# Side-chain changes in a minibinder against a TetR family regulator

A largely helical surface that mixes nonpolar side chains with charged ones poses a chemical problem: a binder must cover the former without stranding the latter away from water or a partner. The target here, a TetR family transcriptional regulator from Actinomycetes, presented such a site.

Target sequence: MMRTRAMVVQTAADLLLERGVAAVTIEAVVQRSGVARSTIYRHWPTRGDVVAAAFTHLMPPSHEPPERGDVRQRLRAVVLPKAEEMSSHQYVALLPSLLNEAARDPELRKVHAQFVNLQQAPLSRVLTEAIDAGELPENLDVDEACAELLGPVLFLRVIIGRQIDPGFAPRLIDAFVSRHGAKGN

The starting design was a two-helix minibinder of 69 residues: SMSLSQLINQLQFLRKLFLAAVRFIEDDAERRADDDDGDDAERRAAEEISDIKRHFRAYAMQLIEDFLS

Computed backbone of the complex, before any changes:
Amino acid sequence: MMRTRAMVVQTAADLLLERGVAAVTIEAVVQRSGVARSTIYRHWPTRGDVVAAAFTHLMPPSHEPPERGDVRQRLRAVVLPKAEEMSSHQYVALLPSLLNEAARDPELRKVHAQFVNLQQAPLSRVLTEAIDAGELPENLDVDEACAELLGPVLFLRVIIGRQIDPGFAPRLIDAFVSRHGAKGN
Amino acid sequence: SMSLSQLINQLQFLRKLFLAAVRFIEDDAERRADDDDGDDAERRAAEEISDIKRHFRAYAMQLIEDFLS
């Protein structure tokens, strides 16, 4: 039997997929799930909390980077699964809608920021560790490096809706390592 | 409603992604010139960048119009 919290999250996820981010309101969830407003507020004090829970519910499990391997191997372990996720998972089609709603709603701005952090965290960790190990330059800007490694896939697949060939992400990683890697940079 | 600073932040985020895509396409075309027909690789890259620039402009303008509405 589904728990009340699971019912709320599933209802919000269904609304997201059916009608987009703007349709996910506390009122809509009450009406569709039958769960009392006070019960929803107890676990999700804001609309943003409900939207975030719904997005998290739709996302595949996070990939933890391996602790071993050189920088190229560890980057592949994080970047390739993310690129495949961006190419195939339902929730990805909702990201432009979330970006647009974040422009209008402070609670959804928080959700967007949380998503950016969640998407980048494993990659940021690999990059930081590679800098500490001397495999990447000490002056490398980790945020810019994340944009270099994930930005092309996000922009092409998610923002403009273009299909990406299977070799794209591997070549993207190779270009990054060629540009920033190796001693003597 | 959205503040101007929030619109600017979103446009800067979009610009960062766009520039990352352009940089990669240029670099990828240069590497492929050594392995493939270099004339086709450079031409395809130029066409792709032109197309991407057009989409970036359209998406950015839509954000601005949504902000003003």

All structures and effects on binding described here were predicted by computation, and none was measured in a laboratory. Each variant was made from the best design so far, called the reference, and compared with it. Residues cited with numbers up to 69 belong to the binder, and those with higher numbers to the target.

## 1. Q6D and D34R

Binder Gln6 rested against target Arg109, while Asp34 had no lasting contact with the target. With Q6D and D34R, the variant came out ahead in the prediction and became the reference. Asp6 stayed against Arg109 and added a salt bridge, whereas Arg34 found no partner. The new charge pair was the likelier source of the gain, although neither change was tested alone.

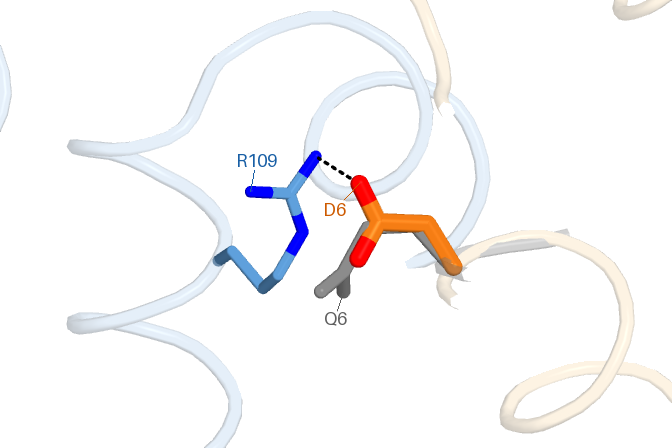
Q6D beside target Arg109, with the old side chain in gray, the new one in orange and the target residue in blue. Throughout, dashed lines are the polar contacts of just the one model drawn; the text follows the consensus of the predictions, so the two can differ.

## 2. D28W and D51W

Tryptophan replaced binder Asp28 and Asp51, which formed salt bridges with target Arg171 and Arg162, respectively. The calculation strongly disfavored the pair, and both changes were dropped. The binder could not be placed reliably, leaving no new contacts to interpret. Exchanging both charge pairs for bulky rings was a plausible cause.

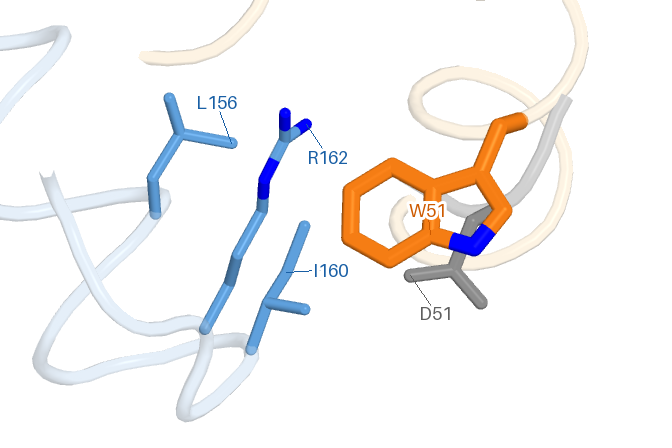
D51W with target Leu156, Ile160 and Arg162.

## 3. H55F and Y59H

On the binder's second helix, H55F altered a residue touching target Ile160, and Y59H one touching Leu99 and Ile159. This variant fell behind in the prediction and was set aside. Phe55 met Leu99, Phe155 and Ile159, while His59 lay against Leu99 and Asn100 and hydrogen bonded to the Leu99 backbone. Despite added contacts elsewhere, Ile159 lost its packing with binder positions 14 and 59, which may have outweighed the gains.

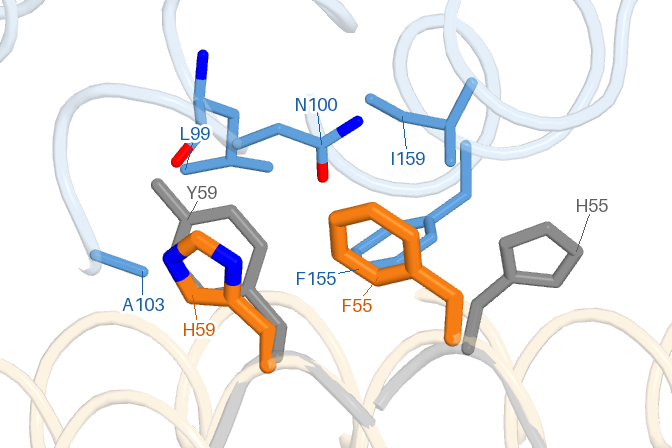
H55F and Y59H with target Leu99, Asn100, Phe155 and Ile159, the old binder superimposed on the new pose.

## 4. D6G and F13W

D6G removed the binder's salt bridge to target Arg109, and F13W enlarged a ring that only grazed target Leu154. The calculation favored the variant, and both changes were carried forward. Trp13 packed against Leu99, His112, Val116 and Leu154. Gly6 made little contact, but neighboring Leu7 gained a backbone-to-backbone hydrogen bond with target Ala103. The indole probably filled space that phenylalanine could not reach, and glycine may have allowed a closer approach; their contributions were not separated.

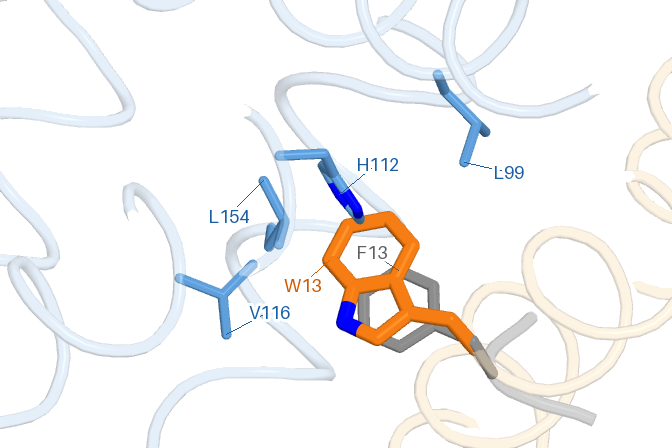
F13W among target Leu99, His112, Val116 and Leu154.

## 5. G6M and A21I

G6M and A21I enlarged two small binder residues: Gly6, which brushed target Ala103 and Arg109, and Ala21, which sat on Pro152. The result came out far behind in the prediction, without a dependable binding pose, and was discarded. Methionine might have obstructed the approach to Ala103, or isoleucine, which branches next to the backbone, might have fitted poorly against Pro152.

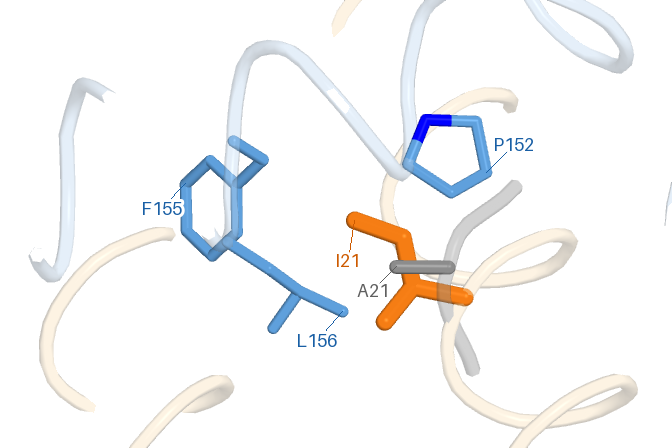
A21I with target Pro152, Phe155 and Leu156.

## 6. L17Y and F67M

Before L17Y and F67M, binder Leu17 contacted target Leu154 and Phe155, and Phe67 contacted Ala103 and Arg104. The variant was disfavored by the calculation, so the reference stood. Tyr17 kept its partners, reached Ala147 and Gly151, and hydrogen bonded to Gln120. Met67, however, scarcely reached the target, and the Leu7 backbone bond and the packing of Tyr59 against Leu99 disappeared. Loosening near Ala103 perhaps cost more than tyrosine supplied.

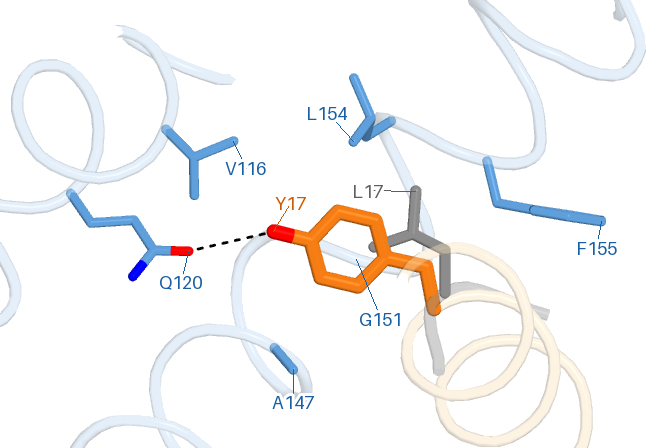
L17Y with target Gln120, Ala147, Gly151, Leu154 and Phe155.

## 7. Q10E and F24L

Q10E placed a charge where binder Gln10 touched target Leu99, Ala102 and Ala103 and hydrogen bonded to His112. F24L removed a ring lying among target Phe168, Arg171, Leu172 and Ala175. The prediction put this variant far behind, and it was not kept. No trustworthy pose emerged. Leucine may have underfilled the ring's site, or glutamate may have been costly to bury beside nonpolar residues.

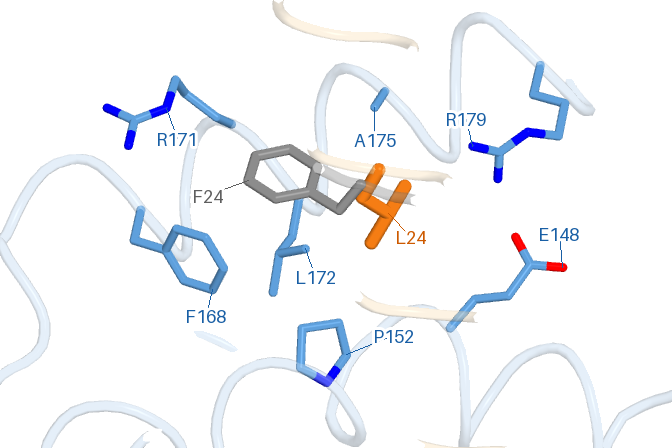
F24L with target Phe168, Arg171, Leu172, Ala175 and nearby residues.

## 8. D28Y and R31Q

D28Y replaced the binder's salt-bridging partner for target Arg171, and R31Q a residue that skimmed Arg171 and Ala175. The variant came out about level in the prediction, and the reference was retained. Tyr28 still leaned on Arg171, Gln31 made no steady contact, and binder Arg32 no longer sat near the like charge of Arg171. The salt bridge thus appeared replaceable, although reduced repulsion could have masked its loss.

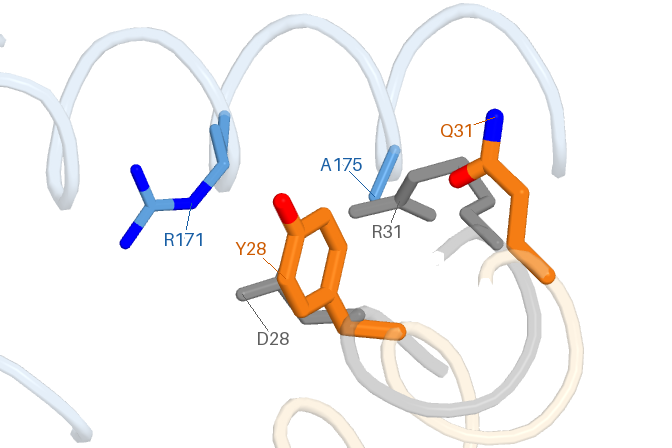
D28Y and R31Q with target Arg171 and Ala175.

## 9. G6Q and K16L

G6Q restored glutamine where binder Gly6 lightly touched target Ala103 and Arg109. K16L removed a lysine that paired with target Glu144 and rested on Ala147. The combination was heavily disfavored by the calculation and was abandoned. Leu16 kept the Ala147 contact but could not form the salt bridge. Gln6 hydrogen bonded to Arg109, yet the Leu7 backbone bond was lost, as was Gln10 packing against Ala102 and Ala103. Either change could have contributed.

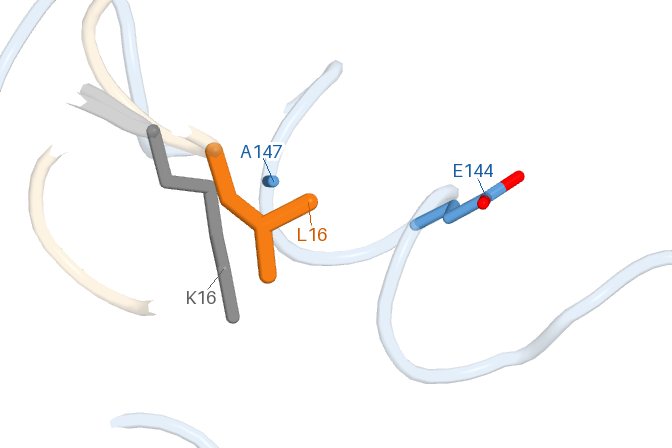
K16L with target Glu144 and Ala147.

## 10. G6Q and D28E

G6Q, beside target Ala103 and Arg109, was next combined with D28E, which lengthened the acid paired with Arg171. This variant came out behind in the prediction and was not adopted. Glu28 preserved the salt bridge, but Gln6 hardly touched Arg109, the Leu7 backbone bond again vanished, and binder Asp66 parted from target Asn100. The recurrence suggested that glycine suited this pose better than glutamine, though G6Q was never tested alone.

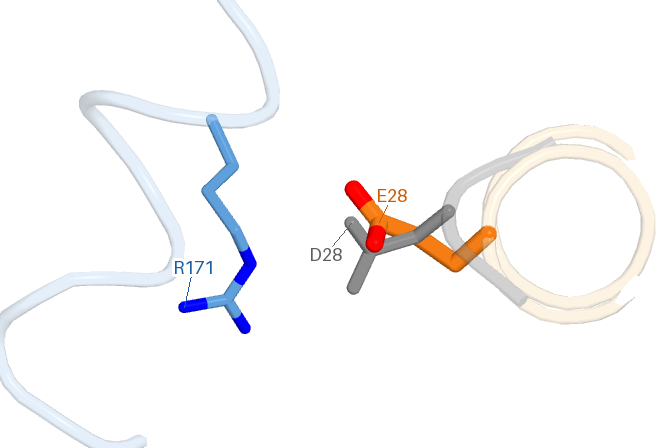
D28E beside target Arg171.

## 11. A20P and R31E

Binder Ala20 lay against target Pro152, and Arg31 was at the fringe of Arg171 and Ala175. The calculation disfavored A20P with R31E, leaving the reference unchanged. Pro20 touched Ala147, Glu148 and Pro152, and Glu31 had no stable partner. The Leu7 backbone bond and the Trp13 contact with Val116 were lost. Proline lacks the amide hydrogen needed within a helix, so distortion of the first helix was a reasonable explanation.

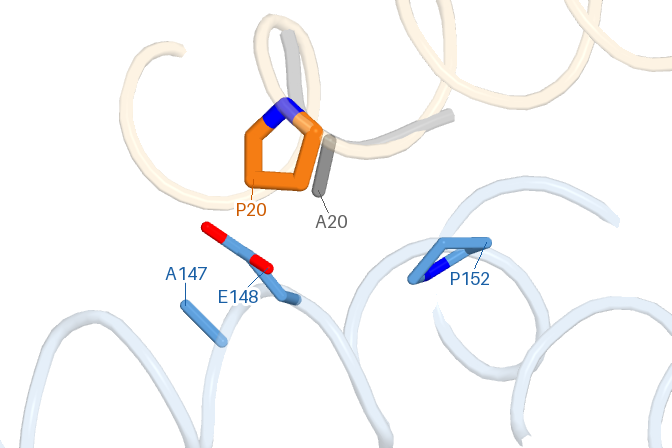
A20P with target Ala147, Glu148 and Pro152.

## 12. A20D and R31H

A20D and R31H altered the same binder residues, the alanine on target Pro152 and the arginine loosely near Arg171 and Ala175. The variant finished far behind in the prediction and was dropped. Asp20 remained on Pro152 and His31 made no lasting contact, while binder Leu7, Trp13 and Lys16 each lost an interaction. A carboxylate against a nonpolar ring, and near target Glu148, probably paid for both lost hydration and charge repulsion.

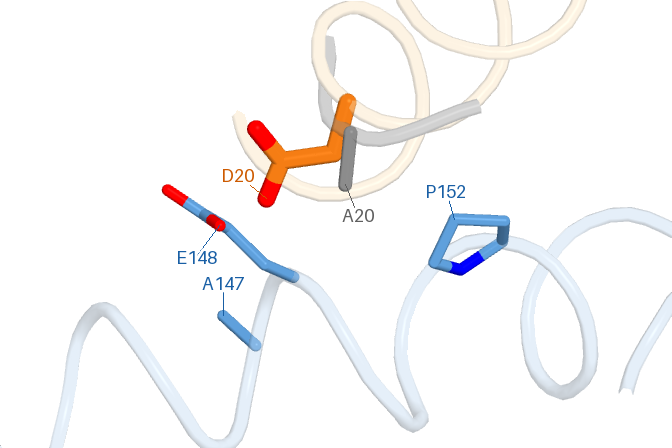
A20D with target Ala147, Glu148 and Pro152.

## 13. F18Y and A21Y

Tyrosine replaced binder Phe18, which touched target Phe155, and Ala21, which touched Pro152. The variant was favored by the calculation and became the reference. Tyr18 stayed on Phe155, while Tyr21 spread across Pro152, Phe155, Leu156 and Phe168. The binder also shifted: Gln10 and Trp13 met target Pro96, and Ser1 made a backbone hydrogen bond to Arg104. The Leu7 backbone bond disappeared, so it was not indispensable. Broader nonpolar coverage by Tyr21 was the likeliest benefit, although F18Y and the shift could have shared in it.

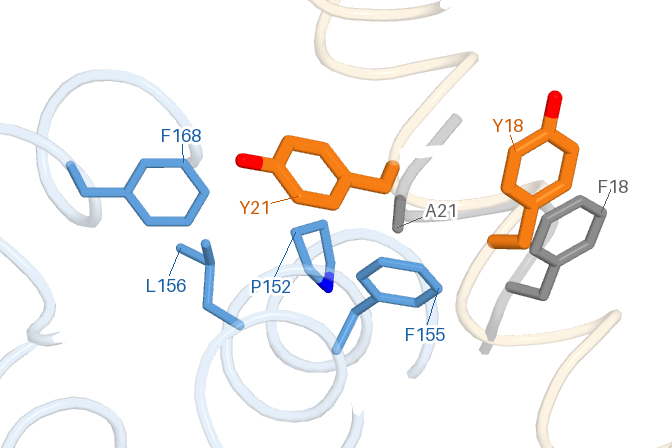
F18Y and A21Y with target Pro152, Phe155, Leu156 and Phe168.

## 14. A20S and E26L

A20S added a hydroxyl to the binder residue on target Pro152, and E26L altered one with no regular target contact. The calculation showed no clear preference, and neither change was kept. Ser20 lightly touched Ala147, Glu148, Gly151 and Pro152, and Leu26 stayed out of the interface. Binder Arg23 lost its salt bridge to Glu148, while Leu17 reached Ile159. Serine was presumably small enough to be accommodated.

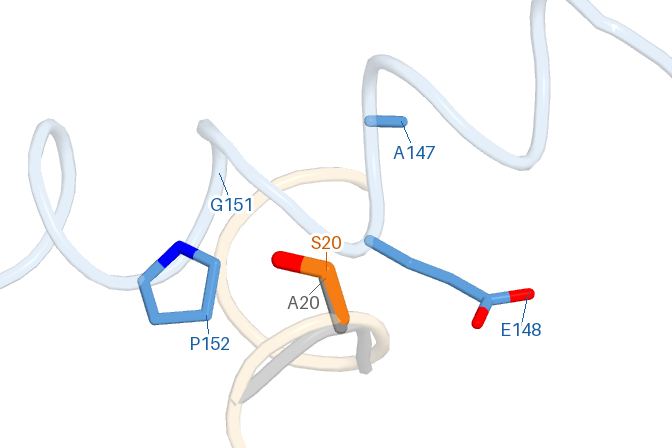
A20S with target Ala147, Glu148, Gly151 and Pro152.

## 15. R31V and F56Y

In the current reference, binder Arg31 rested on target Asp174, and Phe56 only just reached Phe155. R31V with F56Y left the prediction roughly unchanged, and the reference stayed. Tyr56 packed more fully against Phe155, Val31 grazed Ser178, and binder Arg34 hydrogen bonded to that serine. These adjustments seemed either to matter little or to cancel.

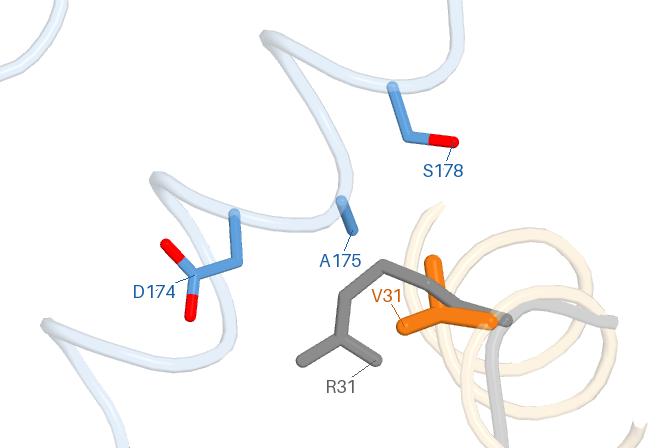
R31V with target Asp174, Ala175 and Ser178.

## 16. L17F and A20L

L17F enlarged the binder residue covering target Gly151, Leu154 and Phe155, and A20L the one on Pro152. The pair came out behind in the prediction and was not retained. Phe17 gained no new partners, and Leu20 contacted Ala147 and Glu148 instead of Pro152. Binder Lys16 regained its salt bridge to Glu144, but Trp13 left Pro96 and Ile52 left Phe155. The extra bulk may have kept the helix from seating closely.

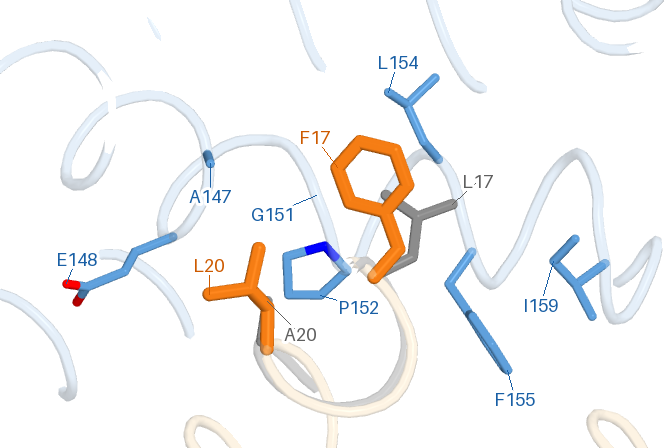
L17F and A20L with target Ala147, Glu148, Gly151, Pro152, Leu154 and Phe155.

## 17. Y21R and Y59K

Y21R and Y59K put positive charges in place of binder Tyr21, which covered target Pro152, Phe155, Leu156 and Phe168, and Tyr59, which touched Ile159. The calculation disfavored the variant by a wide margin, and it was discarded. Its position on the target was too uncertain to assign contacts. Flexible, charged side chains were probably poor substitutes for rings on these nonpolar surfaces.

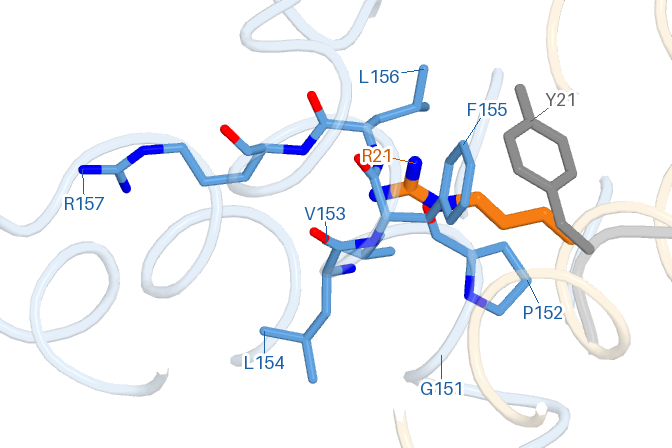
Y21R with target Pro152, Phe155, Leu156 and their neighbors, the variant superimposed on the earlier design's pose.

## The final design and what the predictions favored

The best design overall was variant 13, which came out far ahead of the start in the prediction and had a confidently modelled interface. Its net changes were Q6G, F13W, F18Y, A21Y and D34R.

Final sequence: SMSLSGLINQLQWLRKLYLAYVRFIEDDAERRARDDDGDDAERRAAEEISDIKRHFRAYAMQLIEDFLS

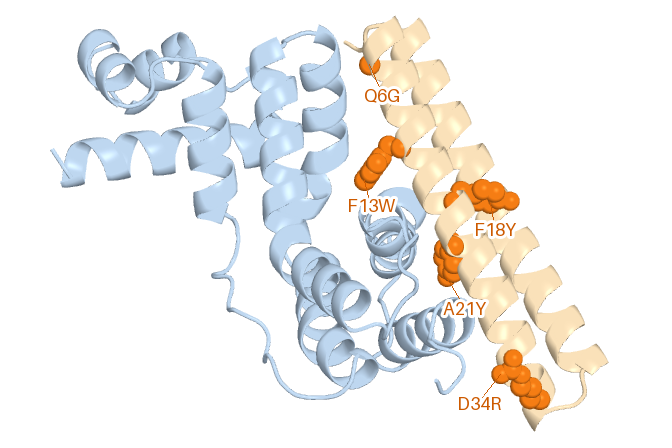
The final complex, with the target in pale blue, the binder in pale orange and side chains that differ from the start as orange spheres.

The predictions favored a nonpolar stripe along the binder's first helix, with side chains sized to the surface opposite. Large rings sat at Trp13, against target Leu95, Pro96, Leu99 and Val158; at Tyr21, against Pro152, Phe155, Leu156 and Phe168; and at Phe24, against Phe168, Arg171, Leu172 and Ala175. Where the helix crossed target Gly151 and Pro152, the preferred designs had leucine at position 17 and a small, uncharged alanine or serine at 20. They also had glycine at 6 and neutral glutamine at 10.

Binder Leu14, Tyr18, Ile52, His55 and Tyr59 covered target Phe155, Ile159 and Ile160. Around this core, salt bridges joined binder Arg23 to Glu148, Asp27 to Arg179, Asp28 to Arg171 and Asp51 to Arg162. Positions 26, 28, 31 and 56 accepted some substitutions with little predicted effect.

Because changes came in pairs, preferences at single positions remained inferences. With that limit, the predictions argued against charges on the nonpolar face, proline or bulk at position 20, larger rings at 17, isoleucine at 21, loss of the ring at 24, and nonpolar replacements for Lys16 or Asp51. A new local contact was not enough on its own, since several variants gained one, lost others elsewhere and came out behind.